Fitting a nanobody to a DUF3168 domain-containing protein

The site on this DUF3168 domain-containing protein is made largely of β strands, where greasy side chains lie beside acidic ones and glycines leave the backbone exposed. A binder must cover the nonpolar surface without stranding the polar groups it buries along the way. Every structure and outcome here is a computer prediction, and no binding has been measured.

The target sequence: MLLSEVREYLKTKIECPQWYIGKIDATKEQCIGIYSIRGPRNHIALGGLENTSYSTKAISILVHWGKNANIAEQKAQEVFNVLFGQDAVIGGKRVIDFKMITTEPIGVGTDKNNIYEYVIEVNIIHER

The starting nanobody: QVQLQESGGGLVQAGGSLRLSCAASRSILLFFNMNWYRQPPGMQRELVATISRDGDTNYADSVKGRFTISRDRARNTVYLQMNSLKPEDTGVYYCNAESLVDWFGGEDEYWGQGTQVTVSS

Modelled complex:
């Protein structure tokens, strides 16, 4: 599963002026960055990898959203809510579960431009 | 467990180079300030390099122009490129992440276990 496929899925659910993969441009007042991260090791079934029907894509989402704390928090919660408990098909693969590693969006304060930022960590469990 | 793990240390001759890596078990740590410290033999731990959450870098005077800190959030890793190494650069190098805000279930800072760097003359 590619980060670009995750981005395209999220774009269908979330209104955002600018999306980034593997970075952000912090000069934008509103943007979302998607990062591939090291996920948990897959548990291998006793028959080896050929007997598992799913894979995990571990991602982190940075929500960089303006100078109003309440608006930024609401946006971060919106992003969380389009994942947690939802059904999805991403890159033609059925999502089995969005395992939220962060149980809520984590506020990490403001950057040097006073832009509020939130981090969401999620494991996407999907069909092979 | 939230962990930092350093690697890339070793024995090198004076004038040589090493690249230290610090891998984070949670991506959120890469959105904090990240630091490299070192502890020379028989001395107190000292700050070597910082990279702020905004990407601003600062260096101890003793390493300016020789060392470079960098961060790759996509790889959950912070690096220290060490060039023109000197025997006085010998020590245990530690990665550190410090939060500027309280966050649920987290600490104010995190430390790695350290990696030994030895520079022979």
């Amino acid at each position: 599963m590619l980060l670009s496929e995750v981005r395209e899925y999220l774009k269908t659910k979330i209104e955002c002026p600018q999306w980034y993969i593997g970075k952000i441009d912090a000069t934008k007042e509103q943007c979302i960055g998607i990062y591939s991260i090291r996920g948990p090791r897959n548990h291998i079934a006793l028959g080896g990898l050929e007997n598992t029907s799913y894979s995990t894509k571990a991602i982190s989402i940075l929500v960089h959203w303006g100078k109003n704390a309440n608006i930024a928090e609401q946006k971060a919660q919106e992003v969380f809510n389009v994942l947690f408990g939802q059904d999805a098909v991403i890159g033609g693969k059925r999502v089995i579960d969005f395992k939220m590693i962060t149980t809520e969006p984590i506020g990490v304060g403001t950057d040097k431009n006073n832009i509020y930022e939130y981090v969401i960590e999620v494991n996407i469990i999907h069909e092979r | 467990q939230v962990q930092l793990q350093e690697s890339g240390g070793g024995l090198v001759q004076a004038g040589g180079s090493l690249r230290l890596s610090c891998a984070a078990s949670r991506s959120i740590l890469l959105f904090f300030n990240m630091n490299w410290y070192r502890q020379p033999p028989g001395m107190q731990r000292e700050l070597v390099a910082t990279i702020s959450r905004d990407g601003d870098t600062n260096y101890a005077d003793s390493v300016k122009g020789r060392f470079t800190i960098s961060r790759d959030r996509a790889r959950n890793t912070v690096y220290l490129q060490m060039n023109s190494l000197k025997p006085e650069d010998t020590g245990v190098y530690y990665c550190n992440a410090e939060s500027l805000v309280d966050w649920f279930g987290g600490e104010d800072e995190y430390w790695g276990q350290g990696t030994q760097v030895t520079v022979s003359s």

Residues are numbered sequentially along each chain, not by an antibody scheme. At the start, the binder's CDR1 loop lies across target Y35, L62, I106, V108 and V119 and reaches target E121. CDR2 meets target D111, K112 and E117, while CDR3 touches target I106 and V108. Each step alters the best design so far and is compared with it.

The first step changes I to N at position 28, in CDR1. Predicted affinity falls, and the change is dropped. Binder I28 rests on target I106, V108, V119 and E121, whereas the variant cannot be placed with confidence. An amide probably makes a poor partner for this mostly nonpolar patch.

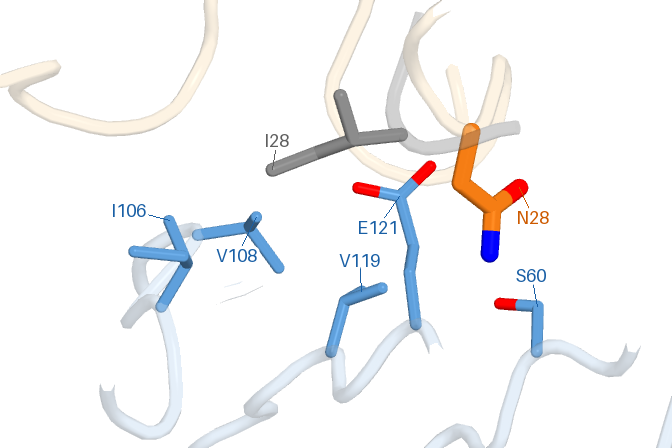
I to N at position 28, laid onto the earlier pose near target I106, V108, V119 and E121, with the old side chain gray, the new one orange and target residues blue. Each close-up shows one of several predicted models, with close polar atoms joined by dashes; the description keeps to bonds found in a majority of the models.

The next step combines L to V at position 29, in CDR1, with V to T at position 101, in CDR3. Predicted affinity falls sharply, and neither is kept. Binder L29 has no lasting contact with the target, and V101 lies against target V108. The variant has no reliable pose, and the loss cannot be assigned to either change alone.

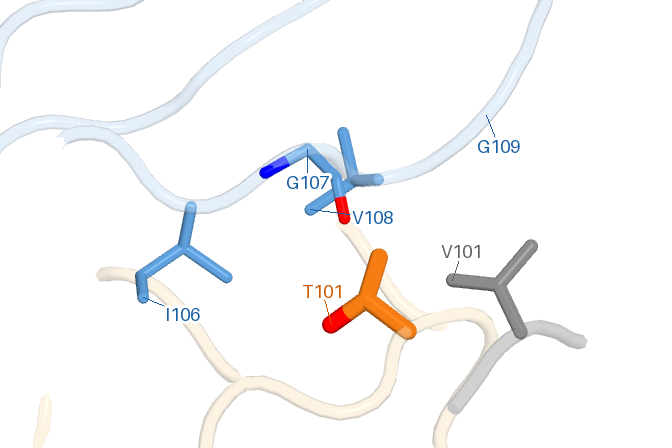
V to T at position 101, laid onto the earlier pose beside target I106, V108 and G109.

L to V at position 29 is then paired with I to F at position 28. Predicted affinity rises, and this becomes the best design so far. Binder F28 sits on target I106 and V119, while V29 stays clear of the target. Binder F31 and F32 now cover target V108, and R53 adds a hydrogen bond to the backbone of target T110, although binder D56 loses its salt bridge to target K112. The ring may improve the loop's fit, but this step cannot divide the credit.

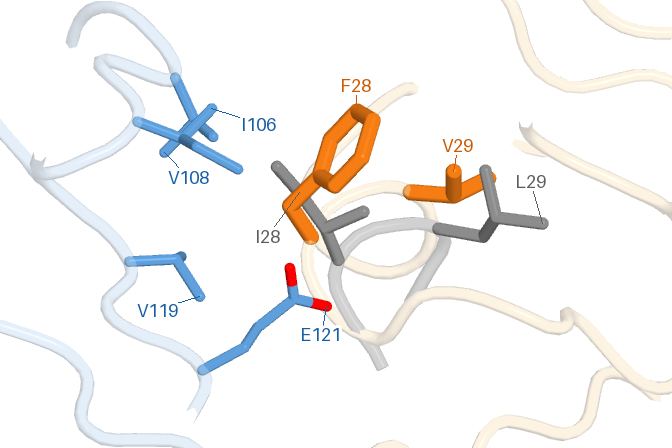
I to F at position 28 and L to V at position 29, with target I106, V108, V119 and E121.

On this background comes V to T at position 101. The change raises predicted affinity and is carried forward. The side chain moves from target V108 to G109. Binder F28 gains packing and a backbone hydrogen bond with target E121, and framework residue A74 bonds backbone to backbone with target R38. This design differs from the second step's variant only in having F rather than I at position 28, so the ring matters in this setting.

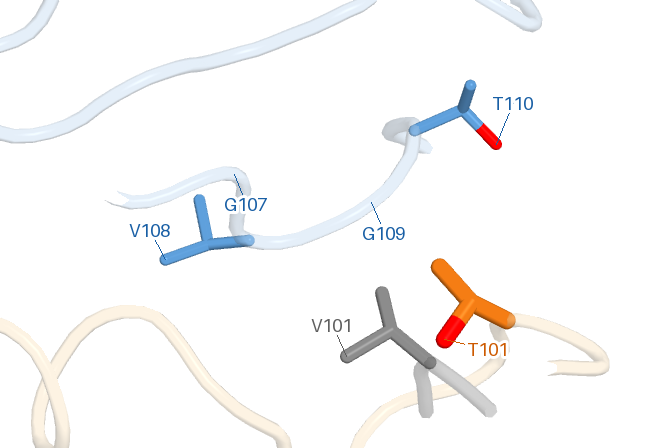
V to T at position 101, beside target V108, G109 and T110.

With F to T at position 28, predicted affinity falls steeply, and F stays. The ring covers target I106 and V119 and touches E121, but the threonine variant finds no convincing placement. A small, partly polar side chain probably leaves too much of the patch uncovered.

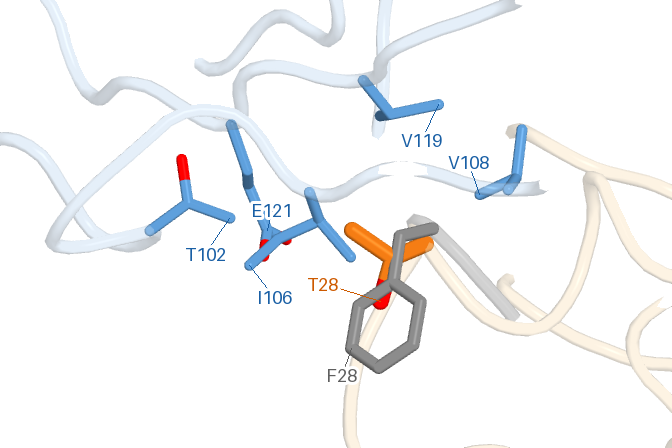
F to T at position 28, with target I106, V108, V119 and E121.

The following step changes F to Y at position 31, also in CDR1. It brings a large fall in predicted affinity and is discarded. Binder F31 contacts target Y35, L62 and V119, while the tyrosine keeps the latter two and exchanges Y35 for V108. The bond between binder A74 and target R38 also disappears. The added hydroxyl may be hard to accommodate, shifting the ring and the binder with it.

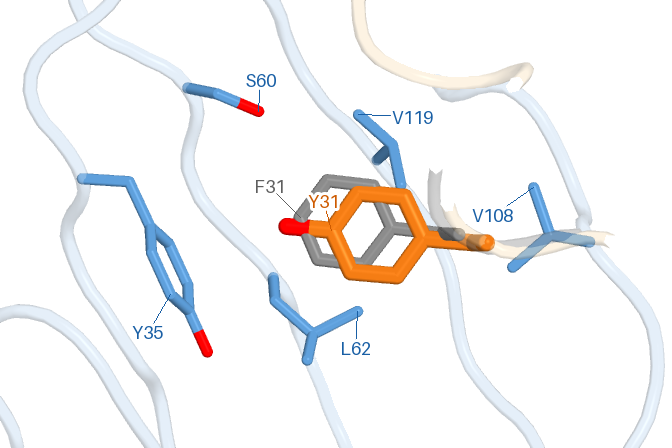
F to Y at position 31, among target Y35, L62, V108 and V119.

In CDR3, the next change is L to D at position 100. Predicted affinity rises, so the aspartate is retained. The leucine has no persistent target contact, and the aspartate only grazes target T110. Elsewhere, binder R26 leaves target I101, and binder D54 approaches the like charge of target E117. These contacts do not explain the gain.

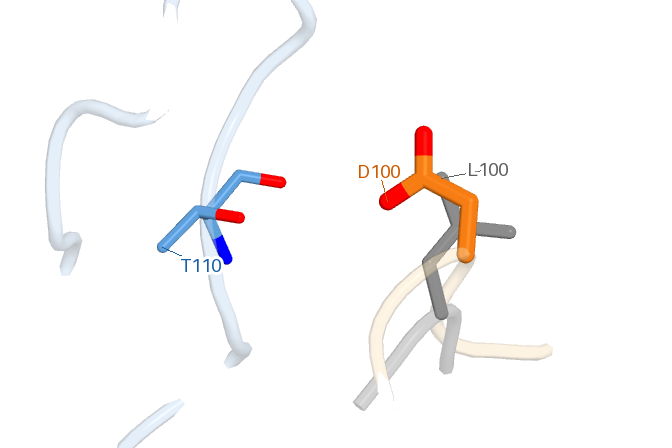
L to D at position 100, near target T110.

Changing F to M at position 31 lowers predicted affinity greatly, and the ring is kept. Binder F31 now lies against target Y35, S60, L62 and V119, whereas the methionine variant yields no dependable pose. Methionine is nonpolar but flexible. Taken with the tyrosine result, this suggests a need for a rigid ring with no polar tip.

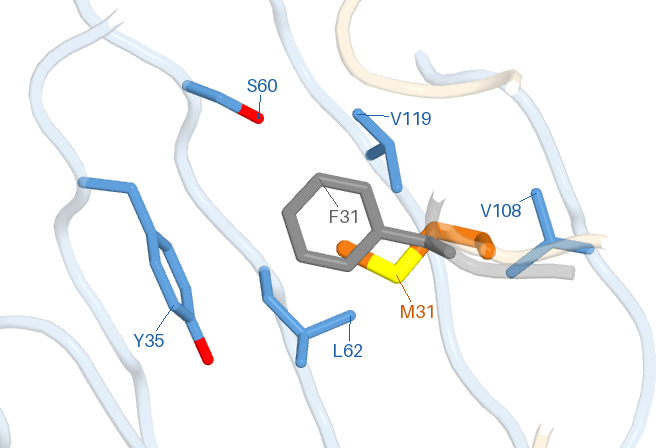
F to M at position 31, with target Y35, S60, L62 and V119.

The next step joins R to L at position 53, in CDR2, with D to S at position 100. Predicted affinity falls a long way, and both are rejected. Binder R53 forms a salt bridge with target E117 and hydrogen bonds to the backbone of target V108 and T110, while D100 only brushes T110. The variant's placement is uncertain. Leucine can supply none of the arginine's polar interactions, which is a likely cause, though the serine may contribute.

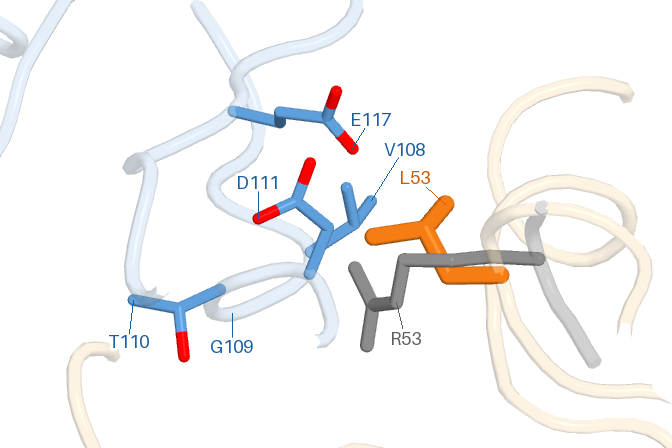
R to L at position 53, near target V108, T110, D111 and E117.

After F to I at position 28, predicted affinity is much lower, and the change is set aside. Where the ring spans target I106, V119 and E121, the starting residue now gives no trustworthy pose. Nonpolar character alone seems insufficient here.

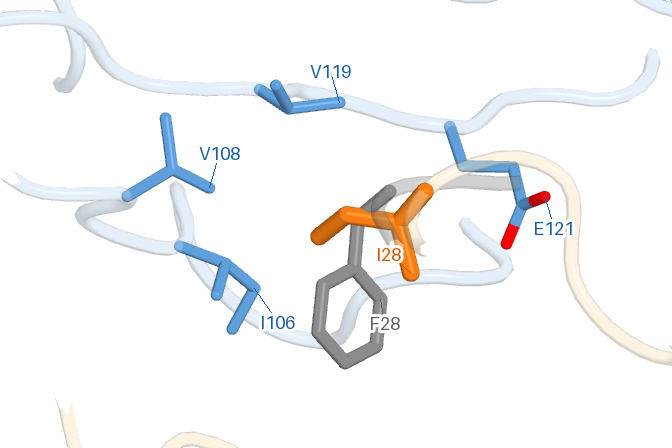
F to I at position 28, with target I106, V108, V119 and E121.

The next change, D to Y at position 56 in CDR2, causes a steep fall in predicted affinity and is not kept. In the best design so far, binder D56 has regained its salt bridge with target K112. Tyrosine lies against that lysine but cannot balance its charge, which plausibly accounts for the loss.

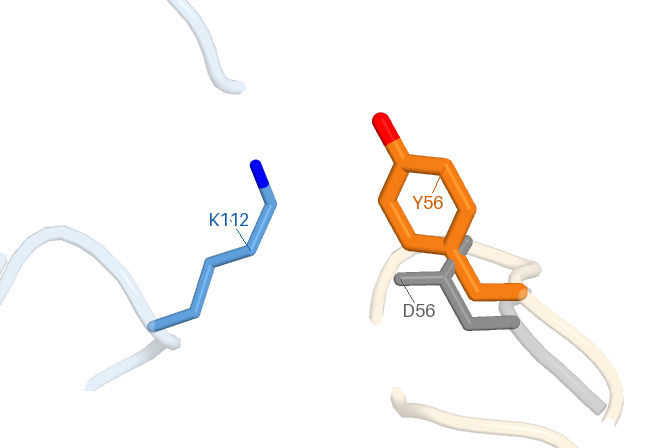
D to Y at position 56, beside target K112.

F to V at position 28 comes next. Predicted affinity falls heavily, so F remains. Valine touches the same target residues as the ring, I106, V119 and E121, and preserves the backbone hydrogen bond to E121. Contact partners therefore do not explain the result, though a smaller side chain may touch the same residues while burying less of them.

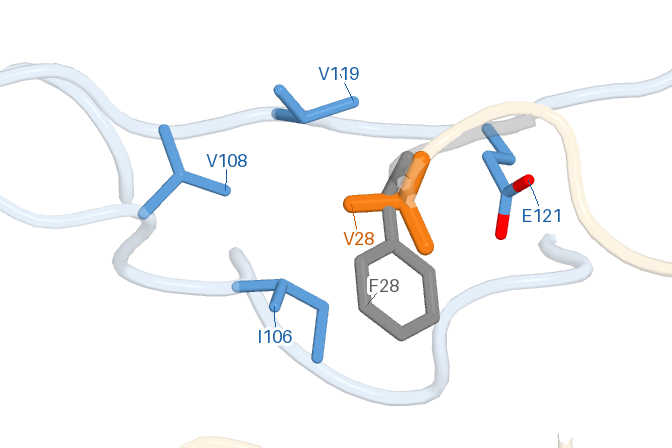
F to V at position 28, against target I106, V119 and E121.

With R to L at position 26, in CDR1, the design suffers a large fall in predicted affinity, and the arginine stays. Binder R26 forms a salt bridge with target E121, whereas leucine merely skims target I101 and E121. Binder F28 also loses its packing and backbone bond with E121. The charge pair probably helps hold this stretch of the loop in place.

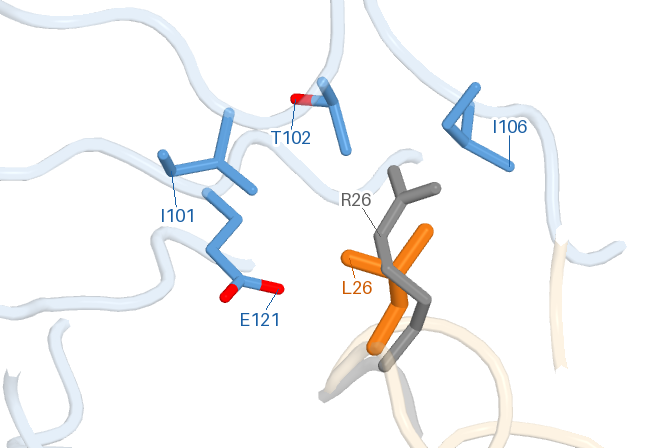
R to L at position 26, near target I101 and E121.

Another step combines F to I at position 28 with T to V at position 101. Predicted affinity falls far below that of the best design so far, and both are dropped. Binder I28 gains target V108 but no longer packs against E121, and V101 returns to V108 from the fringe of target G109 and T110. The salt bridge between binder D56 and target K112 is lost. Restoring valine thus gives a defined pose but does not make up for losing the ring.

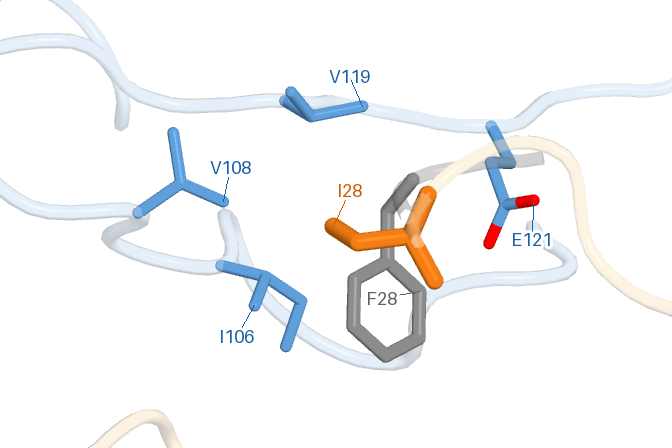
F to I at position 28, with target I106, V108 and V119.

The change of S to A at position 27, in CDR1, lowers predicted affinity and is discarded. The serine's side chain hydrogen bonds to target S60 and E121. Alanine keeps the packing on target I37 and the backbone bond to E121, so the missing hydroxyl is the likely cause.

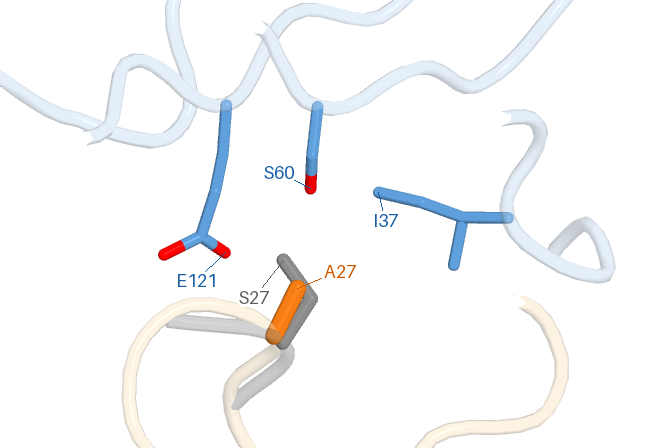
S to A at position 27, with target I37, S60 and E121.

T to L at position 101 leaves predicted affinity about level, and threonine is retained. Threonine lightly touches target G109 and T110, while leucine settles against V108 and G109. The extra packing brings no clear benefit, and the tie suggests that threonine's earlier advantage over valine is not simply a matter of polarity.

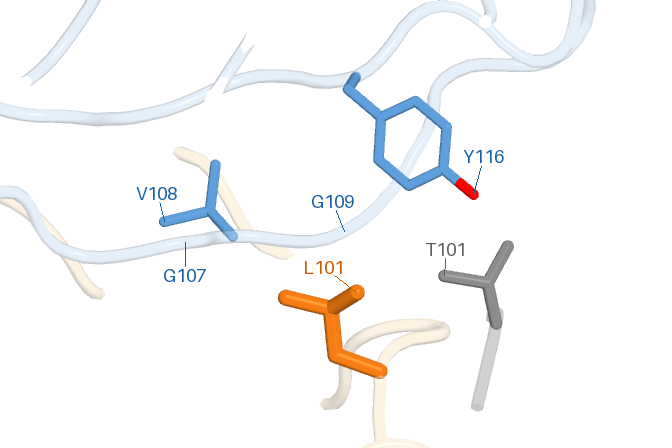
T to L at position 101, with the old binder laid onto the new pose beside target V108 and G109.

The next step pairs F to L at position 28 with D to P at position 56. Predicted affinity falls markedly, and neither is adopted. Together they remove the ring from target I106 and V119 and the charged partner of target K112, and no credible pose emerges. Proline also restricts the backbone. Either change could be responsible.

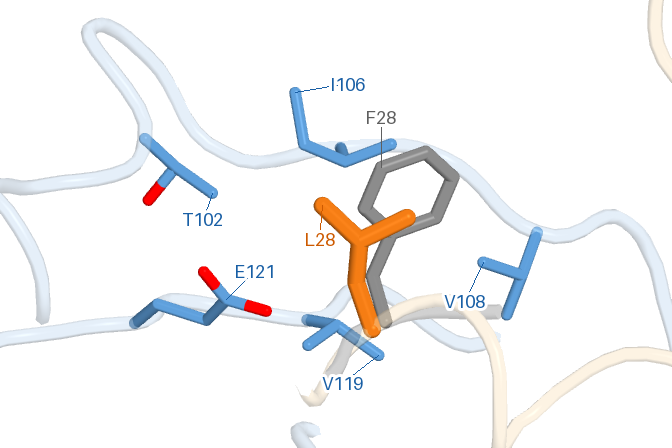
F to L at position 28, with target I106, V108, V119 and E121.

In CDR3, W to R at position 103 raises predicted affinity and is carried forward. The tryptophan lies against target G107, G109, Y116 and Y118, yet the arginine makes no sustained contact. Instead, binder F28 reaches target V108, S99 and D54 hydrogen bond to the backbone of target V108 and K112 respectively, and D54 moves away from target E117. Removing the bulky ring may let the other residues seat better.

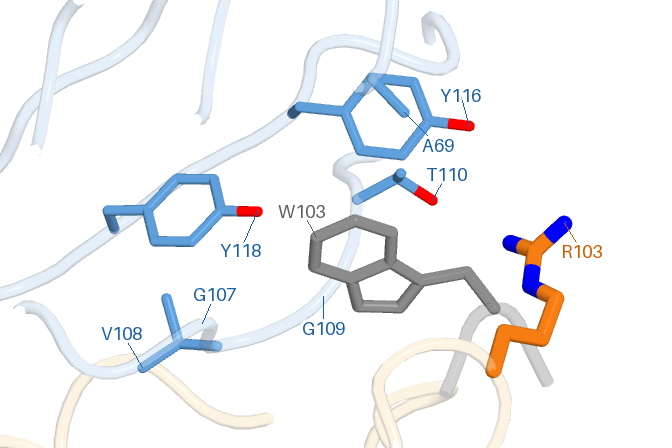
W to R at position 103, near target G107, G109, Y116 and Y118.

This is the best design overall, with a confidently modelled interface and a predicted affinity far above that of the start. It carries I to F at position 28, L to V at position 29, L to D at position 100, V to T at position 101 and W to R at position 103.

The final sequence: QVQLQESGGGLVQAGGSLRLSCAASRSFVLFFNMNWYRQPPGMQRELVATISRDGDTNYADSVKGRFTISRDRARNTVYLQMNSLKPEDTGVYYCNAESDTDRFGGEDEYWGQGTQVTVSS

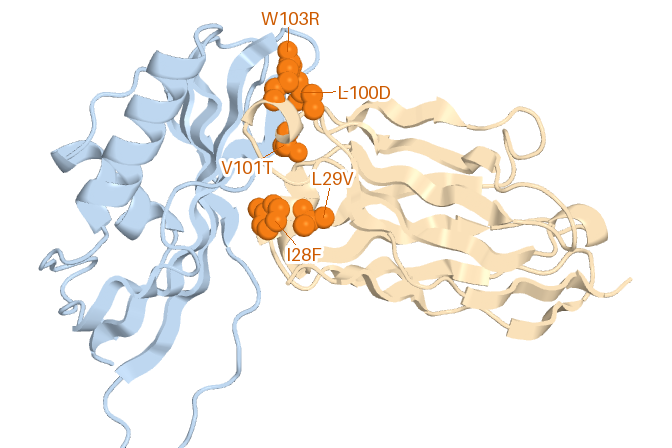
The whole final complex, with the target pale blue, the binder pale orange and side chains that differ from the start as orange spheres.

The predictions favor a binder that covers this target's nonpolar patch with two phenylalanines, at position 28 over target I106, V108 and V119 and at position 31 over target Y35, L62, V108 and V119. Smaller or more polar residues at 28, and tyrosine or methionine at 31, are best avoided. Around the rings, they favor matched polar groups: binder R26 for target E121, a serine hydroxyl at 27 for target S60, and D56 for target K112. Binder R53 also appears worth keeping for target E117 and the nearby backbone, although it is never changed alone.

In CDR3, the predictions prefer aspartate to leucine at 100, where it hydrogen bonds to target T110 in the final model, and accept threonine or leucine at 101. At 103 they favor arginine over tryptophan, despite the contacts given up. Above all, they disfavor exchanging the CDR1 rings or the surrounding charge pairs for general nonpolar contact.